# Mutating a minibinder against a MerR family regulator

Target, a bacterial MerR family transcriptional regulator (possibly one domain of it): MDIKAQKEWLRIGQVARRLDISVETIRMYERAGLFIPQRLENGQRVYDEEDVHWLSCIRKLINEQGLNIEGVRRLLSLLPCWELKPCSSESMQSCPAYTGTYKKPCWMMKDELAIECQQADCRTCAVYRSAARCDNLKVLLFRHIAAGSSKA

Starting binder: QSPSMSEERKEKLKKVLKEQLGFDDEDIDDLSGPSPYVVRRLAGIVENDPPDDLREIAEILIRLFRS

The predicted pose of the binder on its target:
Amino acid sequence: MDIKAQKEWLRIGQVARRLDISVETIRMYERAGLFIPQRLENGQRVYDEEDVHWLSCIRKLINEQGLNIEGVRRLLSLLPCWELKPCSSESMQSCPAYTGTYKKPCWMMKDELAIECQQADCRTCAVYRSAARCDNLKVLLFRHIAAGSSKA
Amino acid sequence: QSPSMSEERKEKLKKVLKEQLGFDDEDIDDLSGPSPYVVRRLAGIVENDPPDDLREIAEILIRLFRS
Repeated sequence: MDIKAQKEWLRIGQVARRLDISVETIRMYERAGLFIPQRLENGQRVYDEEDVHWLSCIRKLINEQGLNIEGVRRLLSLLPCWELKPCSSESMQSCPAYTGTYKKPCWMMKDELAIECQQADCRTCAVYRSAARCDNLKVLLFRHIAAGSSKA
Repeated sequence: QSPSMSEERKEKLKKVLKEQLGFDDEDIDDLSGPSPYVVRRLAGIVENDPPDDLREIAEILIRLFRS
């Protein structure tokens, strides 16, 4: 069954009410590249429940962990993309996402990446989707996150 | 198969953190928990960016780890 086709989409005003933040704050997160909205064929931005959860997580990183937008970008720039999706050795070694020379996540510098990443849809890419699962971000960044479940 | 000599770059990173940026041994132990792939990225900062960029990221990671 195609669950995605039957998914109830939200509009930006509904998301803003759910999260108790302004529409402008959501647009700021989008402009800052922290979040990639889904677009319908007519170009309208729509949001699903996973988007709401990711936006809520961004807000918590800022409000509870004391990060600003740039701090969240820097945190996301550390994602081990070469482990989350296959990448050729040649592409990887010249890619700013791998060499660590860039201060933002790979989906924000798509035009500078290897051709196979430039042609990919970042919203559905394993890198973005793994990060956007908020409870997974700490696991991706720390091997000993086992740290949250440390009895081997 | 990584282009880095993983252990050599890890030790260089620890040395910069401790000697140039003033992180103590407990901070460095917390940072040694990052996945090998995150360590690869931090090492790139050491080689390519001002030390203040590394300090900023290390502080973020320690805060996240301890939360």

All structures and outcomes here come from computational prediction rather than measurement, and real binding may differ.

Candidate 1 carried G33A/D53E/I60V/L64K. The binder's G33 had shared a backbone hydrogen bond with the target's R143, and D53 had formed salt bridges with R74 and K103. In helix 4, I60 had rested against target L67, G71 and L75, and L64 against L75 and F142. The candidate was predicted to bind far more weakly and was dropped. It had no reliable placement on the target. Pressing a charged lysine against greasy side chains may have been costly, though any of the mutations could have contributed.

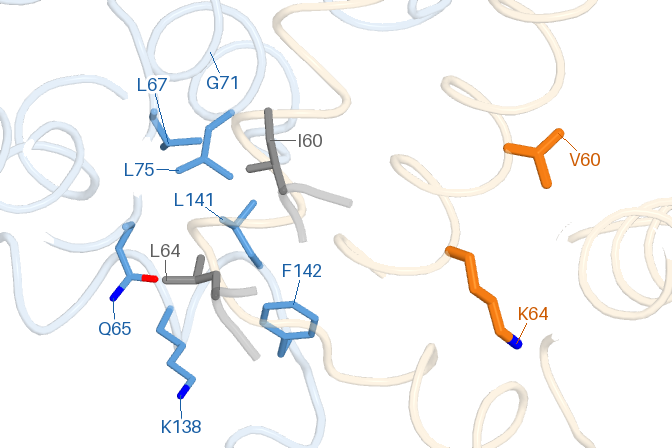
L64K and I60V overlaid on the earlier pose near target L67, L75 and F142, with old side chains gray, new ones orange and target residues blue. Throughout, dashed lines are the polar contacts of just the one model drawn; the discussion ignores those that don't recur across predictions.

Candidate 2 combined Y37L/R63I/F65W/S67R. Binder Y37 had lain against target P80 and W82, and F65 against F142. R63 had hydrogen-bonded to the backbone of Q65, and the backbone of S67 to K138. By the model, this candidate was much less likely to bind. Its position was too uncertain to read contacts from, but leucine lacks the ring that suits proline and tryptophan neighbors, and an isoleucine side chain cannot form hydrogen bonds.

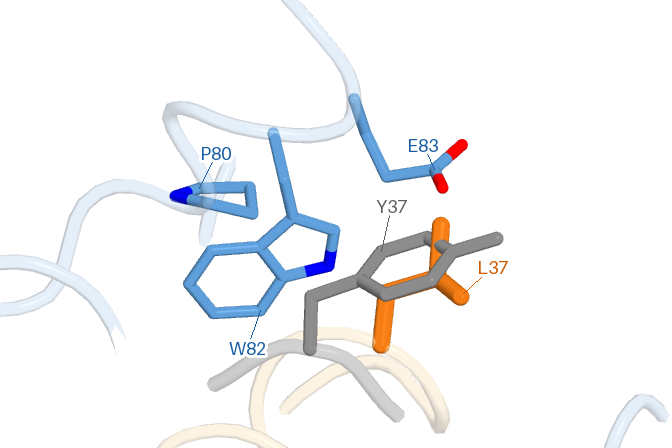
Y37L beside target P80, W82 and E83.

Candidate 3 made E56K/I60Y/R63K/L64E, all in helix 4. Binder E56 had paired with target R74, while I60 and L64 had flanked L75 and R63 had reached the backbone of Q65. It underperformed badly in silico, and no dependable complex emerged. Plausibly, lysine repelled R74, tyrosine crowded the target's helix, or glutamate sat poorly on a nonpolar patch.

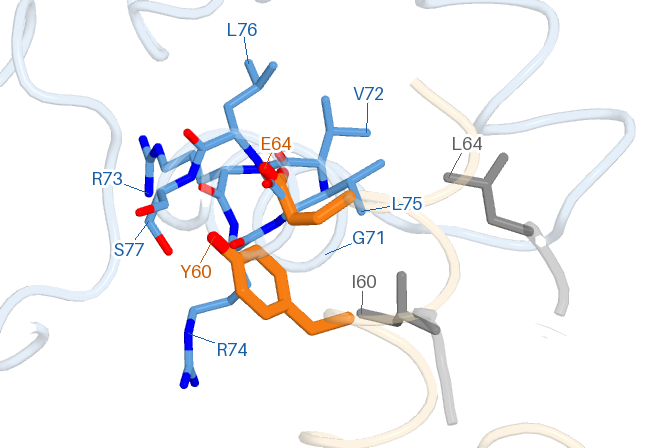
I60Y and L64E superimposed on the earlier pose near target G71, R74 and L75.

Candidate 4 introduced Y37A/R41L/G44L in helix 3. Binder Y37 had covered target P80 and W82, and G44 had grazed G100. R41 had hydrogen-bonded to the backbone of S77 and A97 while lying along L78, W82 and G100. The set was expected to reduce affinity sharply. The model could not settle on a binding mode, perhaps because both the tyrosine ring and the arginine's hydrogen bond donors were gone.

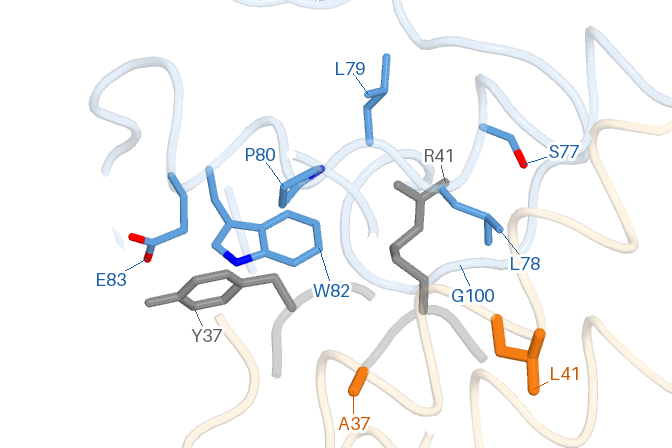
R41L and Y37A placed on the earlier pose near target S77, L78, P80 and W82.

Candidate 5 tested R40M/R41F/I60V. Binder R40 had leaned on target Y98 and hydrogen-bonded to it, R41 had engaged the backbone of S77 and A97, and I60 had met L67, G71 and L75. Binding was predicted to be much weaker, with no trustworthy pose. Methionine and phenylalanine offer bulk, but probably could not replace the arginines' polar contacts.

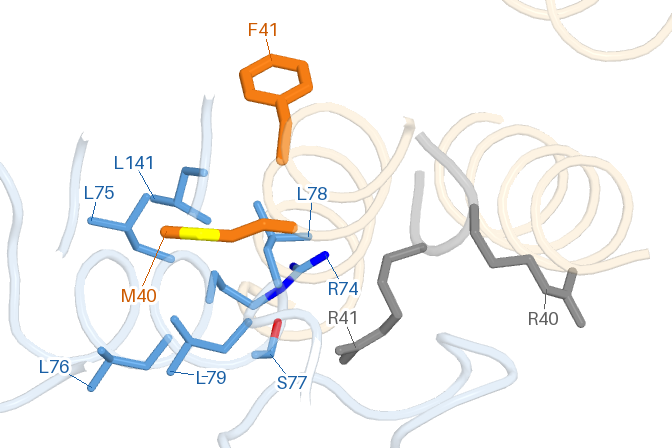
R41F and R40M overlaid on the earlier pose near target S77 and L78.

Candidate 6 carried P3V/V38I/R41K. Binder P3 had made no lasting contact, V38 had touched target L141, and R41 had bridged S77 and A97. The model rated it far less likely to bind and left its placement unresolved. Lysine keeps the charge but lacks arginine's broad, flat array of donors, so charge alone may not suffice here. The other mutations could also have mattered.

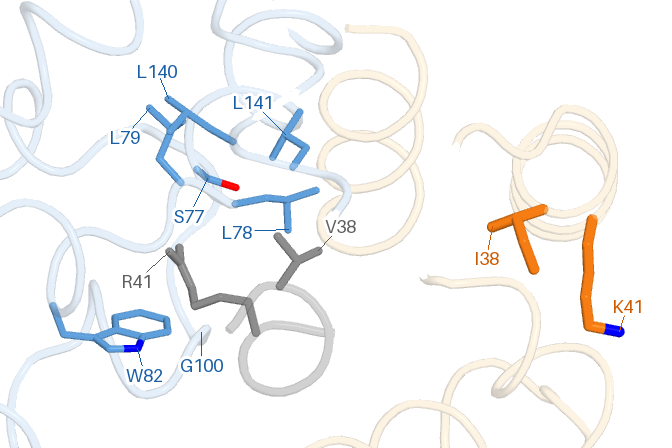
R41K and V38I placed on the earlier pose near target S77, L78, W82 and L141.

Candidate 7 combined R41Y/I60Y/R63S. Both binder arginines had hydrogen-bonded to the target's backbone, R41 at S77 and A97 and R63 at Q65, while I60 had sat against G71 and L75. It underperformed by a wide margin in silico, without a credible docking position. Serine was probably too short to reach Q65, and the rigid tyrosines may have fitted poorly.

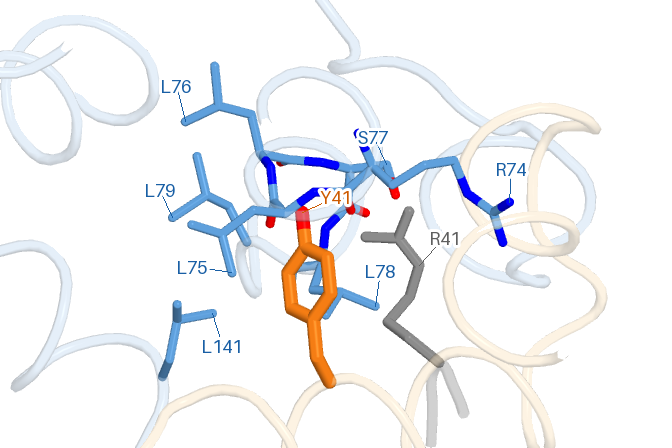
R41Y superimposed on the earlier pose near target S77 and L78.

Candidate 8 made the single mutation Y37H, at the binder ring lying against target P80 and W82. It was predicted to bind far more weakly, and the complex became uncertain. This time the loss belonged to one position. Histidine is aromatic too, but smaller and more polar, so it probably covered this nonpolar surface less well.

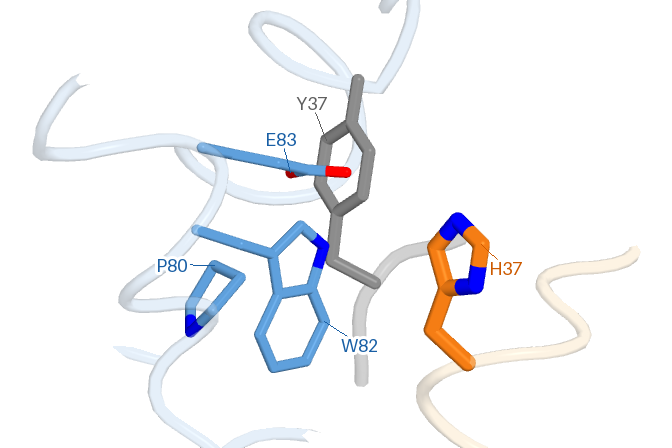
Y37H beside target P80, W82 and E83.

Candidate 9 made I57Q, where the binder's isoleucine had nestled against target R74 and L78. The mutation was expected to reduce affinity, so the starting binder remained the best design so far. No firm pose was obtained. A longer, flexible glutamine may have suited this spot less well than a compact, branched side chain.

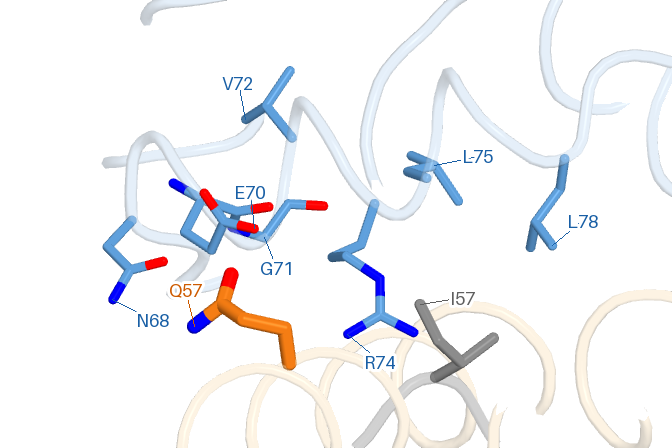
I57Q overlaid on the earlier pose near target R74 and L78.

Candidate 10 introduced G33H/P34V/S67Q. Binder G33 and S67 had used their backbones to bond with target R143 and K138, and P34 had touched F142. This candidate outperformed the start in silico and became the best design so far. The new residues kept the same contacts, which left the gain unexplained. Bonds made through the backbone can often survive a change of side chain.

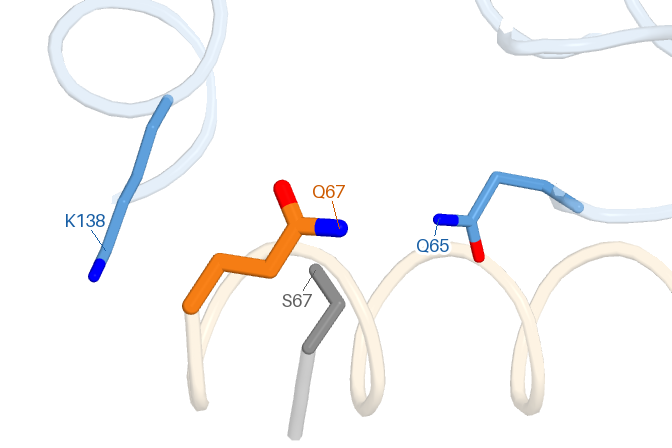
S67Q beside target Q65 and K138.

Candidate 11 added L42N/N48H/I57F to candidate 10. Binder L42 had had no steady partner on the target, N48 had brushed T101, and I57 had lain against R74. It was much less likely to bind, by the model, and was set aside. No convincing arrangement was found. Phenylalanine may have been too bulky at 57, or losing L42 may have loosened the binder's own fold.

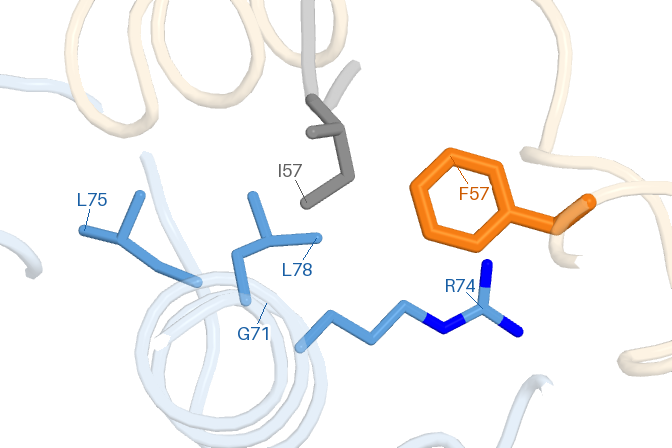
I57F placed on the earlier pose near target R74, L75 and L78.

Candidate 12 added only G44L to candidate 10, at a helix 3 glycine that had just skimmed target T101. It was predicted to bind far more tightly and was carried forward. L44 made only light contact with the loop region from Y98 to T101. Elsewhere, binder R40 and R41 gained hydrogen bonds to the backbone of Y98 and G100, and Y37 bonded to E83, although D53 lost its salt bridge with R74. Leucine favors helices much more than glycine does, so it may have steadied helix 3 and positioned its neighbors. In hindsight, candidate 4 probably suffered from its other mutations.

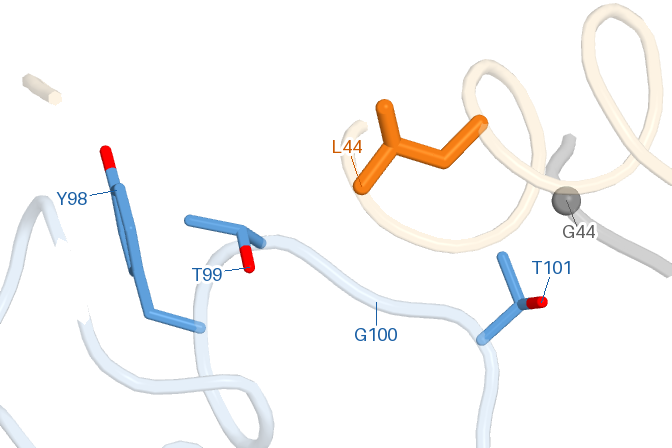
G44L beside target Y98, T99, G100 and T101.

Candidate 13 built P3F/S35R/I60A onto candidate 12. Binder P3 had had no stable contact, S35 had shared a backbone hydrogen bond with target L141, and I60 had touched G71, R74 and L75. The set was expected to enhance affinity, making this the best design so far. R35 kept the backbone bond, added a salt bridge with E83 and a hydrogen bond to the backbone of L140, and stretched along L141, F142 and R143. A60 still met G71 and L75, while F3 found no regular partner. Binder Y37 switched its hydrogen bond from E83 to the backbone of L78, and E56 came close to the like-charged E70. The arginine was the likeliest contributor, though it was not tested alone.

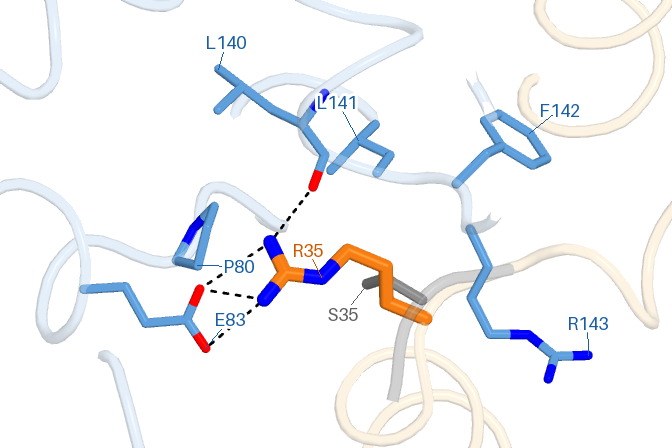
S35R among target E83, L140, L141, F142 and R143.

Candidate 14 applied H33Y/V34L/D53E/I57K to candidate 13. Binder H33 had bonded to the backbone of target R143, and V34 had touched F142. D53 had formed salt bridges with both R74 and K103 in that design, and I57 had met R74 and L78. The candidate underperformed heavily in silico and was discarded. Y33 and L34 preserved their contacts, but E53 merely rested on K103 without either salt bridge, and K57 lost L78. Binder D49 also lost a hydrogen bond to T101. The longer acid and the new positive charge beside R74 probably disrupted this region.

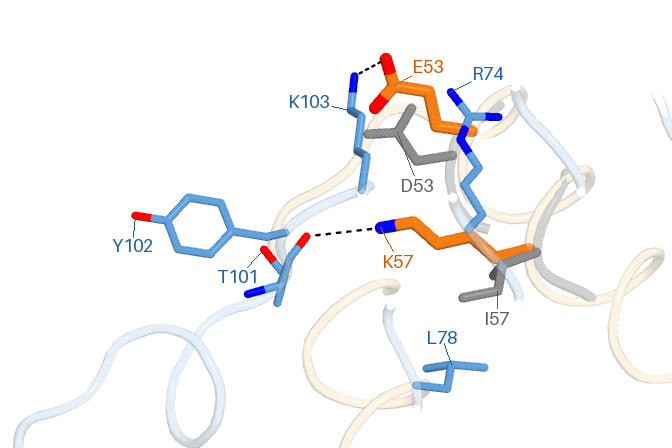
I57K and D53E near target R74, L78 and K103.

Candidate 15 made F65A alone in candidate 13. The binder's phenylalanine had touched target F142, and its backbone had bonded to K138. Predicted binding was essentially unchanged, and the mutation was not adopted. Alanine kept both contacts, suggesting that the ring had added little.

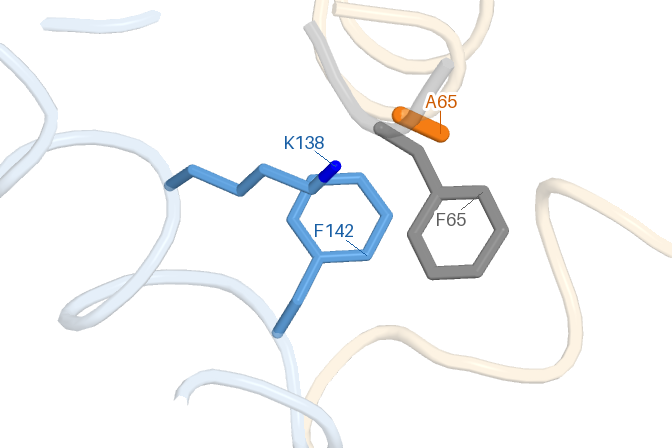
F65A beside target K138 and F142.

Candidate 16 tried R35S/V38L/F65M, again on candidate 13. Binder R35 had linked target E83 with the stretch from L140 to R143, V38 had lightly touched L78 and L141, and F65 had met K138 and F142. The model made this candidate far less likely to bind. S35 only grazed L141 and H144, and binder S32 and Y37 lost their hydrogen bonds to R143 and L78. L38 sat more fully against L78 and L141, and M65 kept the old contacts. Losing the arginine was the likeliest cause, although the larger L38 may also have shifted the fit.

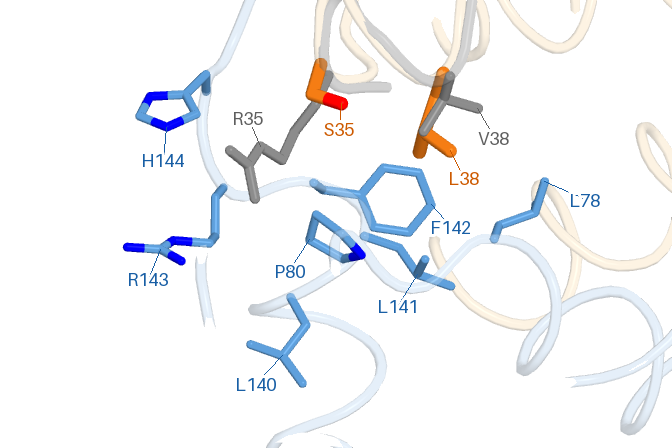
R35S and V38L near target L78, L141, F142 and H144.

Candidate 17 brought I45M/E56I/I57T/F65A into candidate 13. Binder I45 had touched target T101, and E56 had paired with R74 while lying near the acidic E70. I57 had rested on R74 and L78, and F65 on F142. It was predicted to bind more tightly and was kept. I56 lay against R74, T57 hydrogen-bonded to it, and M45 and A65 retained their predecessors' contacts. Binder D49 gained a salt bridge with K103, and H33 reached F142. Relieving repulsion from E70 may have helped, as may threonine's pairing of a branched shape with a hydroxyl. Only F65A had been tested alone, and it had been neutral.

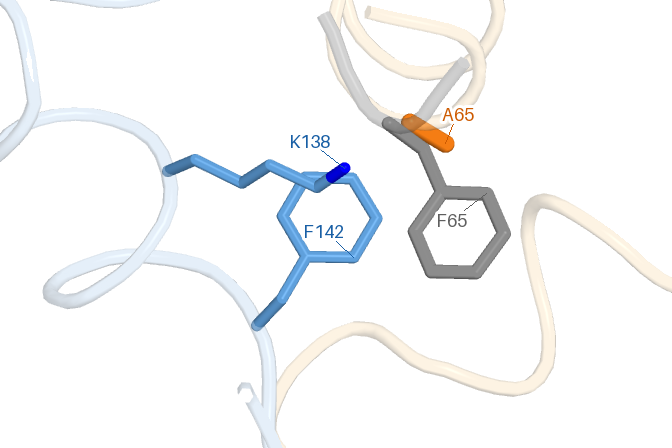
F65A next to target K138 and F142.

Candidate 17 was the best overall, with a confidently modelled interface and far tighter predicted binding than the start. It accumulated the mutations of candidates 10, 12, 13 and 17.

Final binder: QSFSMSEERKEKLKKVLKEQLGFDDEDIDDLSHVRPYVVRRLALMVENDPPDDLRITAEALIRLARQ

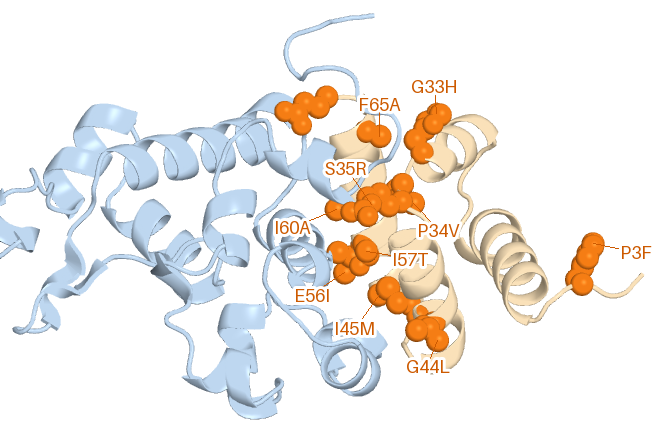
The final complex, with the target pale blue, the binder pale orange and side chains that differ from the start as orange spheres.

The predictions favor a binder whose helix 3 presents tyrosine at 37 to target P80 and W82, and arginines at 40 and 41 to Y98 and the backbone of S77, A97 and G100. Leucine is preferred over glycine at 44, beside T101. Those single-mutation results at 37 and 44 are the strongest evidence, while R41 is supported by every candidate that replaced it faring poorly. In the preceding loop, the predictions favor arginine at 35, reaching E83 and L140 to R143.

Along helix 4, they favor aspartate at 53 for target R74 and K103, an uncharged residue at 56 near E70, and a compact, branched isoleucine or threonine at 57. Nonpolar L61 and L64 cover L75 and F142, R63 reaches the backbone near Q65 and G66, and alanine suffices at 60 and 65. The predictions argue against histidine at 37 and glutamine at 57. Less firmly, since these came in combinations, they discourage replacing R41, lengthening D53, placing large rings at 57 or 60, and putting a charge at 57 or 64.